# A minibinder at the aromatic surface of a tail assembly chaperone

A tryptophan on a target helix is the most distinctive residue of this site on a tail assembly chaperone from Halobacteria. The binder, 68 residues long, meets the site with two helices and their adjoining loops. All structures and outcomes are computed rather than measured, with each effect judged by comparing predicted interfaces.

Target sequence: MAQTDNSNTVTDLETYREYILGVRITERTTADGETRYRFEAPDHQRIAFDDPDMATLYADVYFDVNGFQEAGTGDRGVPPTVIQAGRDTLVAYFLTQDGVDVHWAASFYGEKPEKIERYVSRVRKRSKKIREGAKEQGHV

Starting binder: SPRPKPPNPALRRFLRRLARALRIAIREAERRQRELGLPEEEEEPDPGGPQTIAEMRQTLRRVLEALQ

The predicted pose of the binder on its target:
């Protein structure tokens, strides 16, 4: 739902991180001093995070699977492209969800926390290569 | 491990959505498999490669266990 992040008056708005293809993360500070990090992409529902590392991980997953629309999967459903991707991509997506951390994900899969971190690292590296390749082809 | 900590309400909602999405994906993959015959026995799964029907079923079982 688009209005949850916009219910508070924003007193400061800055770009936290700029990506290609119209994707960015904005840093939004409200009058009460709270800072949220909003993932923005073309035709995508805006989704906010308290932790900028989660916003950045969400963007990495987004590029890793060549984009998706969160709103198009129901009430914050799970994008089909993420479901059909590799386990490392799905694990990275899990970690962007409320209530999921490395230890929960490790327990969920019966793996060591270090392996969960390795999955995340693979996704981040792949996402970076995808963005670099797109820039070389003239996409900004 | 089949015993992760009980999920909070937000995580439970996510897990229910994930279970629904997995059931749909599995059903679709099984229908395609019937139309094309059995897939070749796959080499060891690559964590970065597309998930198999078996992997999706295993994930679904883990989701349902976490929801109980």
């Amino acid at each position: 739902m688009a209005q949850t992040d916009n219910s508070n008056t924003v007193t400061d708005l800055e770009t936290y991180r700029e990506y290609i293809l119209g994707v960015r993360i904005t840093e939004r500070t409200t009058a009460d001093g709270e800072t949220r990090y909003r993932f923005e992409a073309p035709d995508h529902q805006r989704i906010a995070f308290d932790d900028p590392d989660m916003a950045t991980l969400y963007a990495d997953v987004y590029f890793d699977v060549n984009g998706f629309q969160e709103a198009g999967t129901g009430d914050r459903g799970v994008p089909p492209t993420v479901i059909q991707a590799g386990r490392d991509t799905l694990v990275a997506y899990f970690l962007t969800q409320d209530g999921v951390d490395v230890h929960w994900a490790a327990s969920f899969y019966g793996e060591k926390p270090e392996k969960i971190e390795r999955y995340v690292s693979r996704v981040r590296k792949r996402s970076k290569k995808i963005r670099e390749g797109a820039k070389e082809q003239g996409h900004v | 491990s089949p015993r992760p900590k009980p999920p909070n309400p937000a995580l439970r909602r996510f897990l229910r959505r994930l279970a629904r999405a997995l059931r749909i994906a599995i059903r679709e993959a099984e229908r395609r498999q019937r139309e094309l015959g059995l897939p070749e026995e796959e080499e060891e799964p690559d964590p970065g490669g597309p998930q198999t029907i078996a992997e999706m079923r295993q994930t679904l079982r883990r989701v349902l266990e976490a929801l109980q």

At the start, the binder's N-terminal loop and first helix lie against that tryptophan, Trp104, while its second helix rests on target Phe108. Each design adds binder mutations to the template, the best design so far, and is compared with it.

## Around the tryptophan

The first design combines Arg3 to Pro with Pro7 to Arg. In essence, the pair pushes predicted binding upward. Pro7 has no stable partner, whereas Arg7 forms a salt bridge with target Asp101 and lies against Trp104, and Pro3 settles on target Phe108. Either mutation may contribute, and both enter the template.

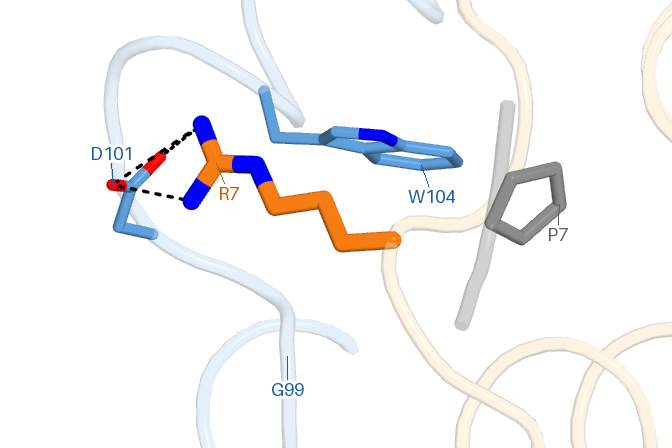
Pro7 to Arg, with the old side chain gray, the new one orange, and target Gly99, Asp101 and Trp104 blue. Dashes in these pictures mark polar contacts in a single prediction; the text goes by what most predictions agree on, which may be fewer bonds.

As a result of Phe14 to Ser and Ala25 to Glu, predicted affinity decreases. On the first helix, Phe14 spans target Val78, Tyr93, Phe94 and Gln97, but serine reaches only Phe94. Glu25 gains packing and a hydrogen bond to target Gln84, apparently too little to replace the aromatic ring.

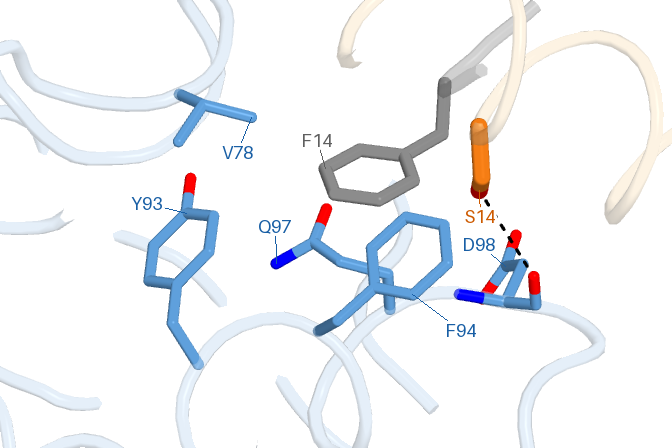
Phe14 to Ser, beside target Val78, Tyr93, Phe94 and Gln97.

Relative to the template, Leu11 to Val with Phe14 to Thr greatly weakens the modelled association. Val11 loses target Val100, and Thr14 loses target Val78 and Tyr93. Both replacements are smaller and β-branched, so they probably fill this surface poorly and may also destabilize the helix.

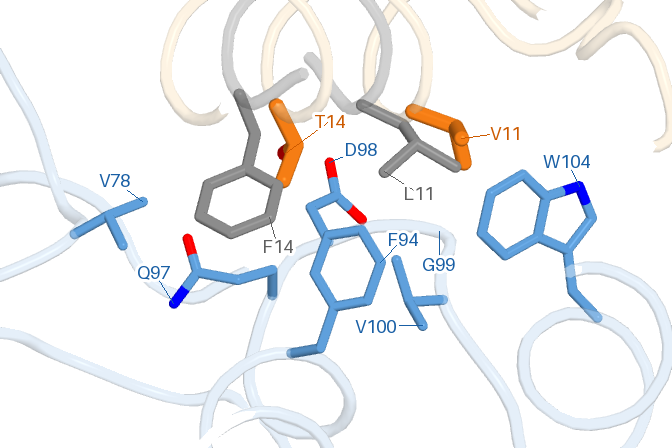
Phe14 to Thr and Leu11 to Val, with target Val78, Phe94, Val100 and Trp104.

Leu11 to Tyr with Ala21 to Tyr drives predicted binding sharply downward. In the template, Leu11 fits against target Gly99, Val100 and Trp104, while Ala21 only grazes target Val78 and Ile83. The mutant cannot be placed reliably, so crowding by the rings remains a conjecture.

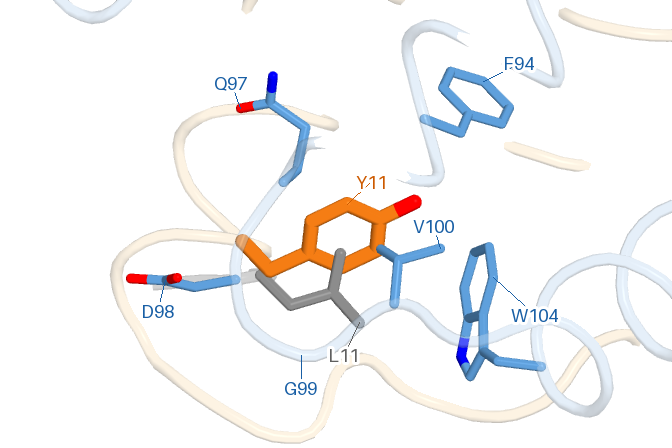
Leu11 to Tyr, near target Gly99, Val100 and Trp104.

With Arg7 to Phe and Gly48 to Val, expected affinity falls. Phenylalanine still touches target Trp104 but cannot pair with Asp101. Val48, in the loop between the helices, makes little contact, and neighbouring Pro47 loses its backbone hydrogen bond to target Arg87. Either loop could account for the decline.

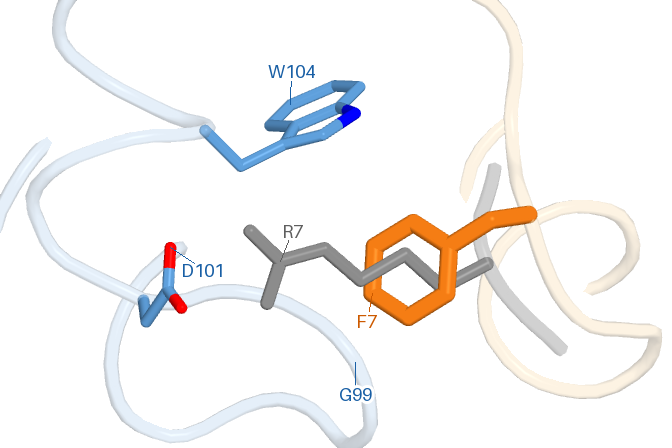
Arg7 to Phe, beside target Gly99, Asp101 and Trp104.

Compared with the template, Leu11 to Met with Gly49 to Glu strengthens the predicted association. Flexible Met11 keeps leucine's partners and Glu49 stays peripheral, so their own contacts do not explain the gain. Elsewhere, binder Arg7 adds a hydrogen bond to the target Gly99 backbone, binder Glu44 pairs with target Arg87, and binder Thr59 meets target Phe108. Both mutations are carried forward.

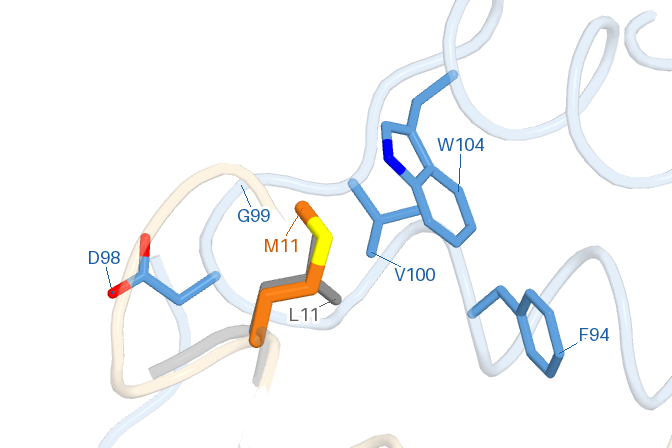
Leu11 to Met, with target Gly99, Val100 and Trp104.

## The binder's loops

Pro4 to Leu with Pro6 to Asp pushes modelled binding downward. Pro4 covers target Trp104, Ser107 and Phe108, whereas leucine retains only Trp104, and Asp6 finds no lasting partner. Binder Lys5 and Arg7 also lose their polar links to the target, suggesting that proline rigidity helps position this loop.

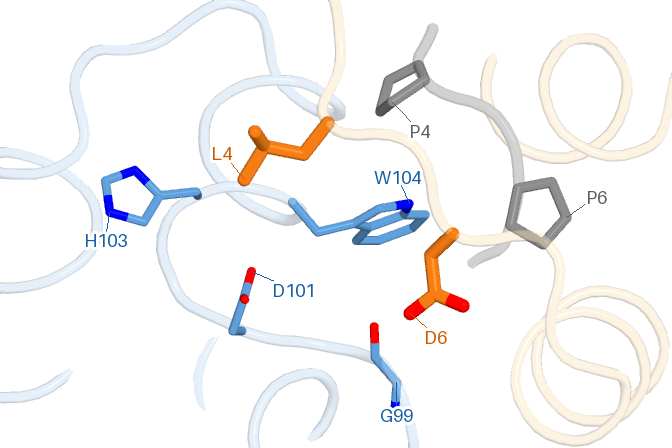
Pro4 to Leu and Pro6 to Asp near target Asp101 and Trp104, with the old binder laid onto the new pose.

Following Lys5 to Leu and Gly48 to Met, computed affinity decreases. Leu5 preserves the backbone hydrogen bond to target Trp104, and Met48, like glycine, only skims the surface. Binder Glu44 loses its salt bridge, but the contacts give no clear cause. The connecting loop may need glycine's conformational freedom.

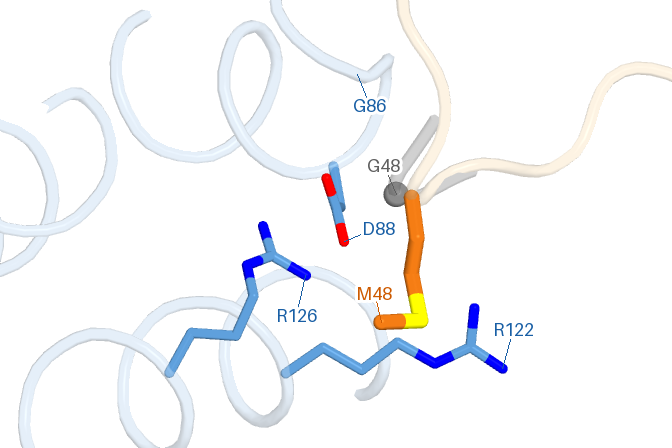
Gly48 to Met, near target Asp88, Arg122 and Arg126.

Against the template, Pro6 to Tyr with Pro47 to His greatly weakens the predicted association. Pro47 makes backbone hydrogen bonds with target Arg87 and Asp88 and rests on Tyr119, and histidine gives up these interactions. Although Tyr6 reaches target Trp104, binder Pro4 loses its packing, so both loops appear disturbed.

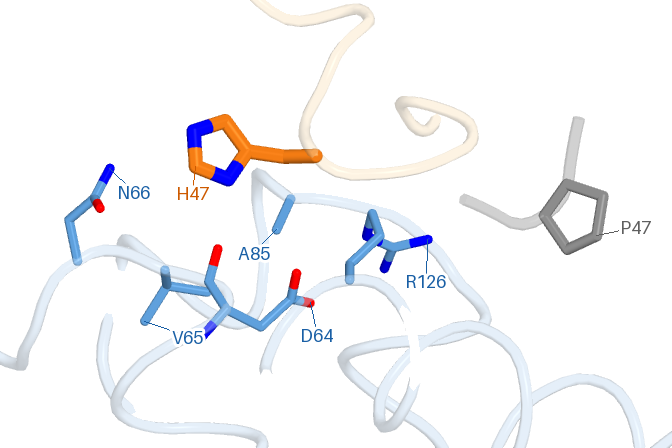
Pro47 to His near target Ala85 and Arg126, with the old binder superposed on the new pose.

## The first helix and its flanking contacts

Leu18 to Gly with Glu44 to Leu leaves predicted binding essentially where it is. Glycine surrenders leucine's packing against target Val78 and Phe94, and Leu44 cannot form the salt bridge to target Arg87. Binder Ala25 gains contact with target Ile83, which hardly explains such tolerance. The template is retained.

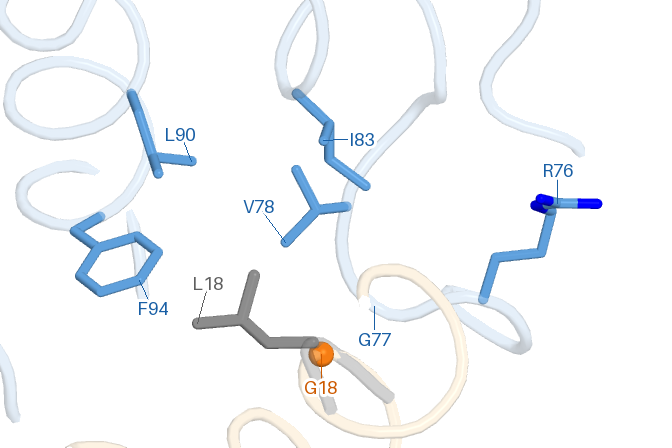
Leu18 to Gly, with target Val78, Ile83, Leu90 and Phe94.

After Arg17 to Gln and Glu49 to Gly, expected affinity holds, and neither mutation is kept. Glutamine lies against target Gly77 as arginine does, and binder position 49 remains marginal. The salt bridge from binder Glu44 again disappears, suggesting that it contributes little.

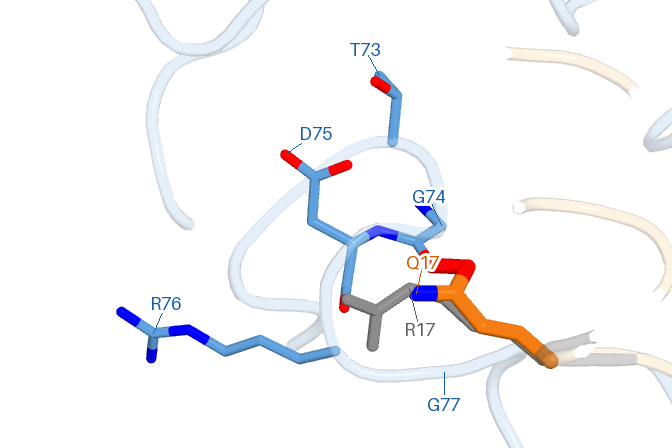
Arg17 to Gln, beside target Asp75, Arg76 and Gly77.

Relative to the template, Arg17 to His with Arg62 to Met does not appreciably alter the modelled association. His17 still meets target Gly77. On the second helix, Met62 loses arginine's hydrogen bonds to the target backbone at Ser107 and Phe108 but stays against Phe108, which may suffice. The template stands.

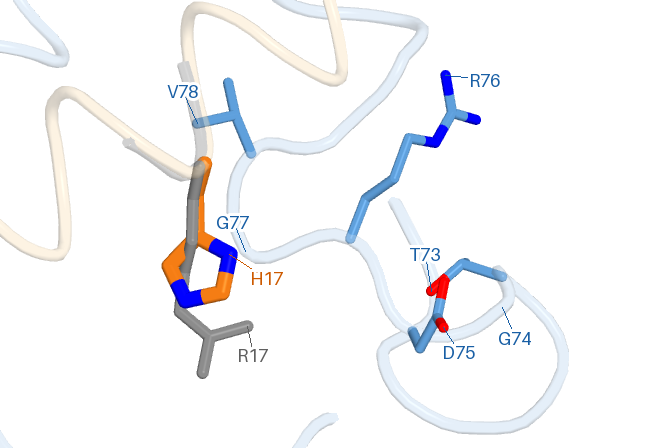
Arg17 to His, beside target Asp75, Gly77 and Val78.

Lys5 to Val with Leu18 to Glu sends predicted binding steeply downward. Val5 keeps the backbone bond to target Trp104, and Glu18 touches target Val78 and Phe94 just as leucine does. The likely cost is that of stripping water from a carboxylate among nonpolar neighbours.

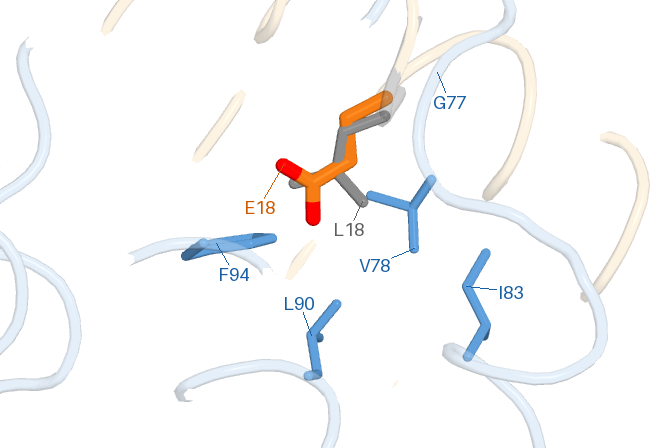
Leu18 to Glu, with target Val78, Leu90 and Phe94.

As a result of Pro4 to Arg and Met11 to Val, computed affinity decreases. Val11 keeps methionine's partners, but Arg4 loses target Ser107 and Phe108. The polar contacts of binder Lys5 and Arg7 vanish, as in the Leu4 design, again pointing toward a structural role for Pro4.

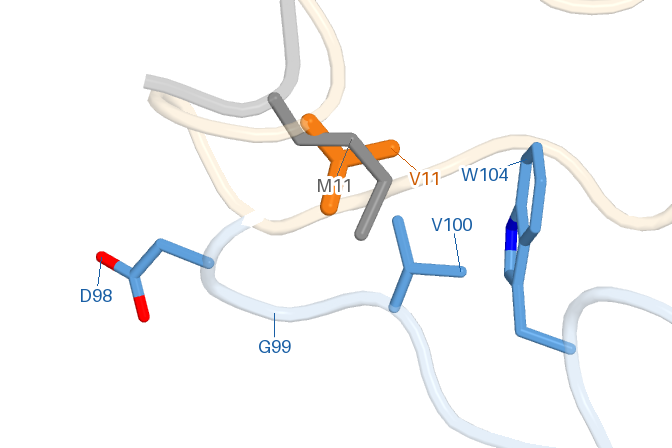
Met11 to Val, near target Gly99, Val100 and Trp104.

Compared with the template, Leu18 to Val with Glu44 to Asp strengthens the predicted association. Val18 keeps target Phe94 but releases Val78, and the shorter Asp44 no longer pairs with target Arg87. These losses do not explain the improvement, though a compact nonpolar residue may let the helix seat more easily. Both mutations join the template.

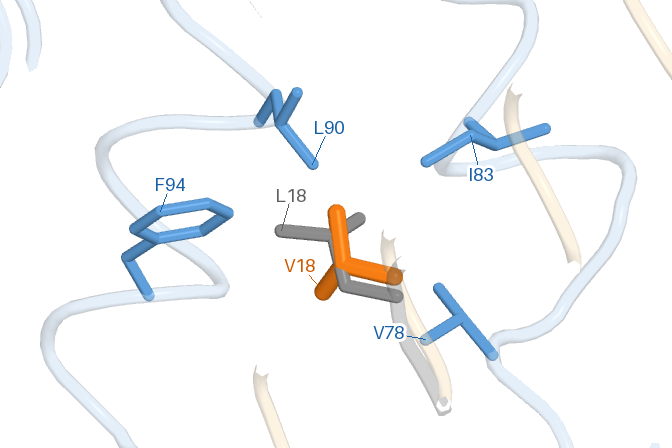
Leu18 to Val, with target Val78, Ile83, Leu90 and Phe94.

## Charged edges and the nonpolar patch

Arg7 to Met with Glu49 to Gln moves predicted binding downward. Methionine stays against target Trp104 but loses the salt bridge to Asp101 and the hydrogen bond to Gly99. Since Gln49 remains peripheral, the missing guanidinium group is the likelier cause.

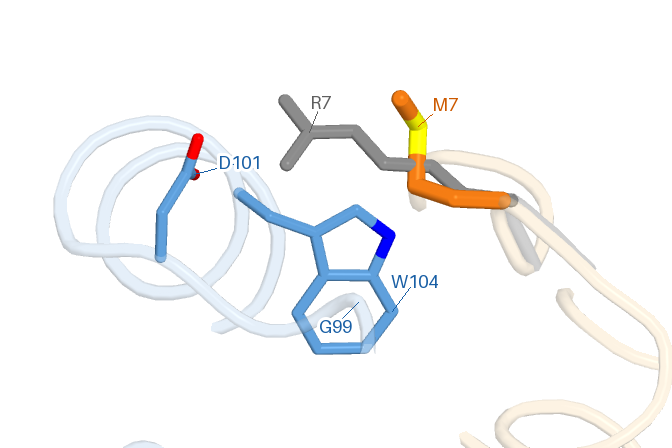
Arg7 to Met, beside target Gly99, Asp101 and Trp104.

With Pro47 to Ile and Met56 to Ile, modelled affinity drops. Ile47 loses the backbone bonds to target Arg87 and Asp88 and the contact with Tyr119, while binder Asp46 parts from target Arg122. Met56 has only a glancing contact to lose, so displacement of the loop seems the better explanation.

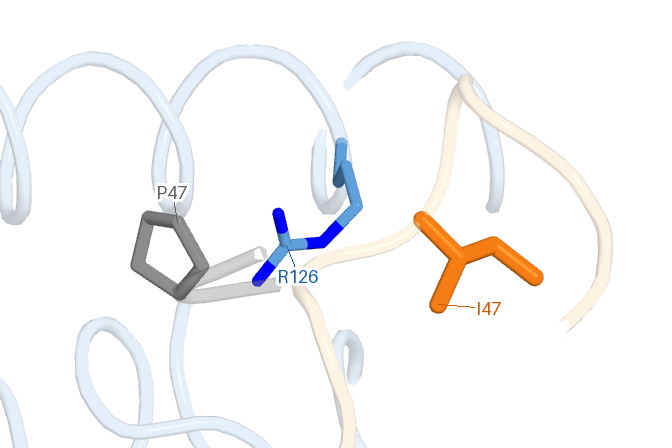
Pro47 to Ile near target Arg126, with the old binder overlaid on the new pose.

Relative to the template, Val18 to Phe with Arg62 to Met greatly weakens the expected association. The ring reaches target Val78 and Leu90 as well as Phe94, yet binder Ala21 and Leu22 lose target Ile83, as though the helix were wedged away. Met62 again loses arginine's hydrogen bonds, but its earlier tolerance casts more suspicion on Phe18.

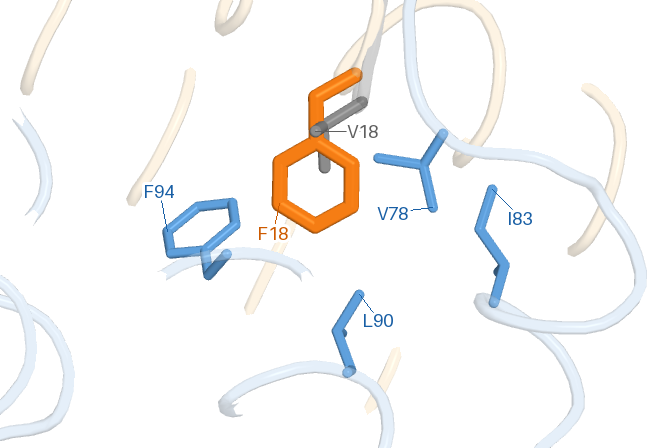
Val18 to Phe, with target Val78, Ile83, Leu90 and Phe94.

## What the target asks of a binder

The best design overall carries Pro3, Arg7, Met11, Val18, Asp44 and Glu49, and is predicted to bind far better than the start.

Its sequence: SPPPKPRNPAMRRFLRRVARALRIAIREAERRQRELGLPEEEEDPDPGEPQTIAEMRQTLRRVLEALQ

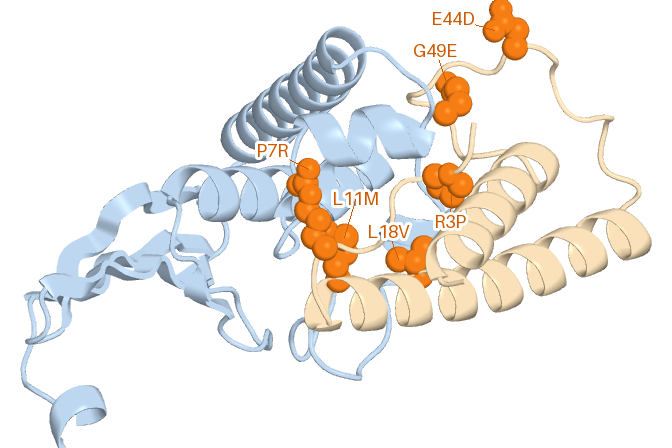
The whole final complex, with the target pale blue, the binder pale orange and side chains that differ from the start as orange spheres.

Around target Trp104, the predictions favor a rigid proline at binder position 4, an arginine at 7 that can reach target Asp101, and a flexible nonpolar residue such as methionine at 11. Against target Phe94, they favor an aromatic ring at binder position 14 and a compact nonpolar side chain at 18. In the connecting loop they prefer Pro47 and Gly48, with the proline's backbone bonded to target Arg87 and Asp88. Binder Thr59, Arg62 and Val63 complete the interface over target Phe108.

Binder positions 17, 44 and 49 appear more permissive, although paired mutations make every single assignment an inference. The predictions disfavor replacing the prolines at 4 and 47, removing the charge at 7, placing a small polar residue at 14, and introducing a carboxylate or a bulky ring at 18.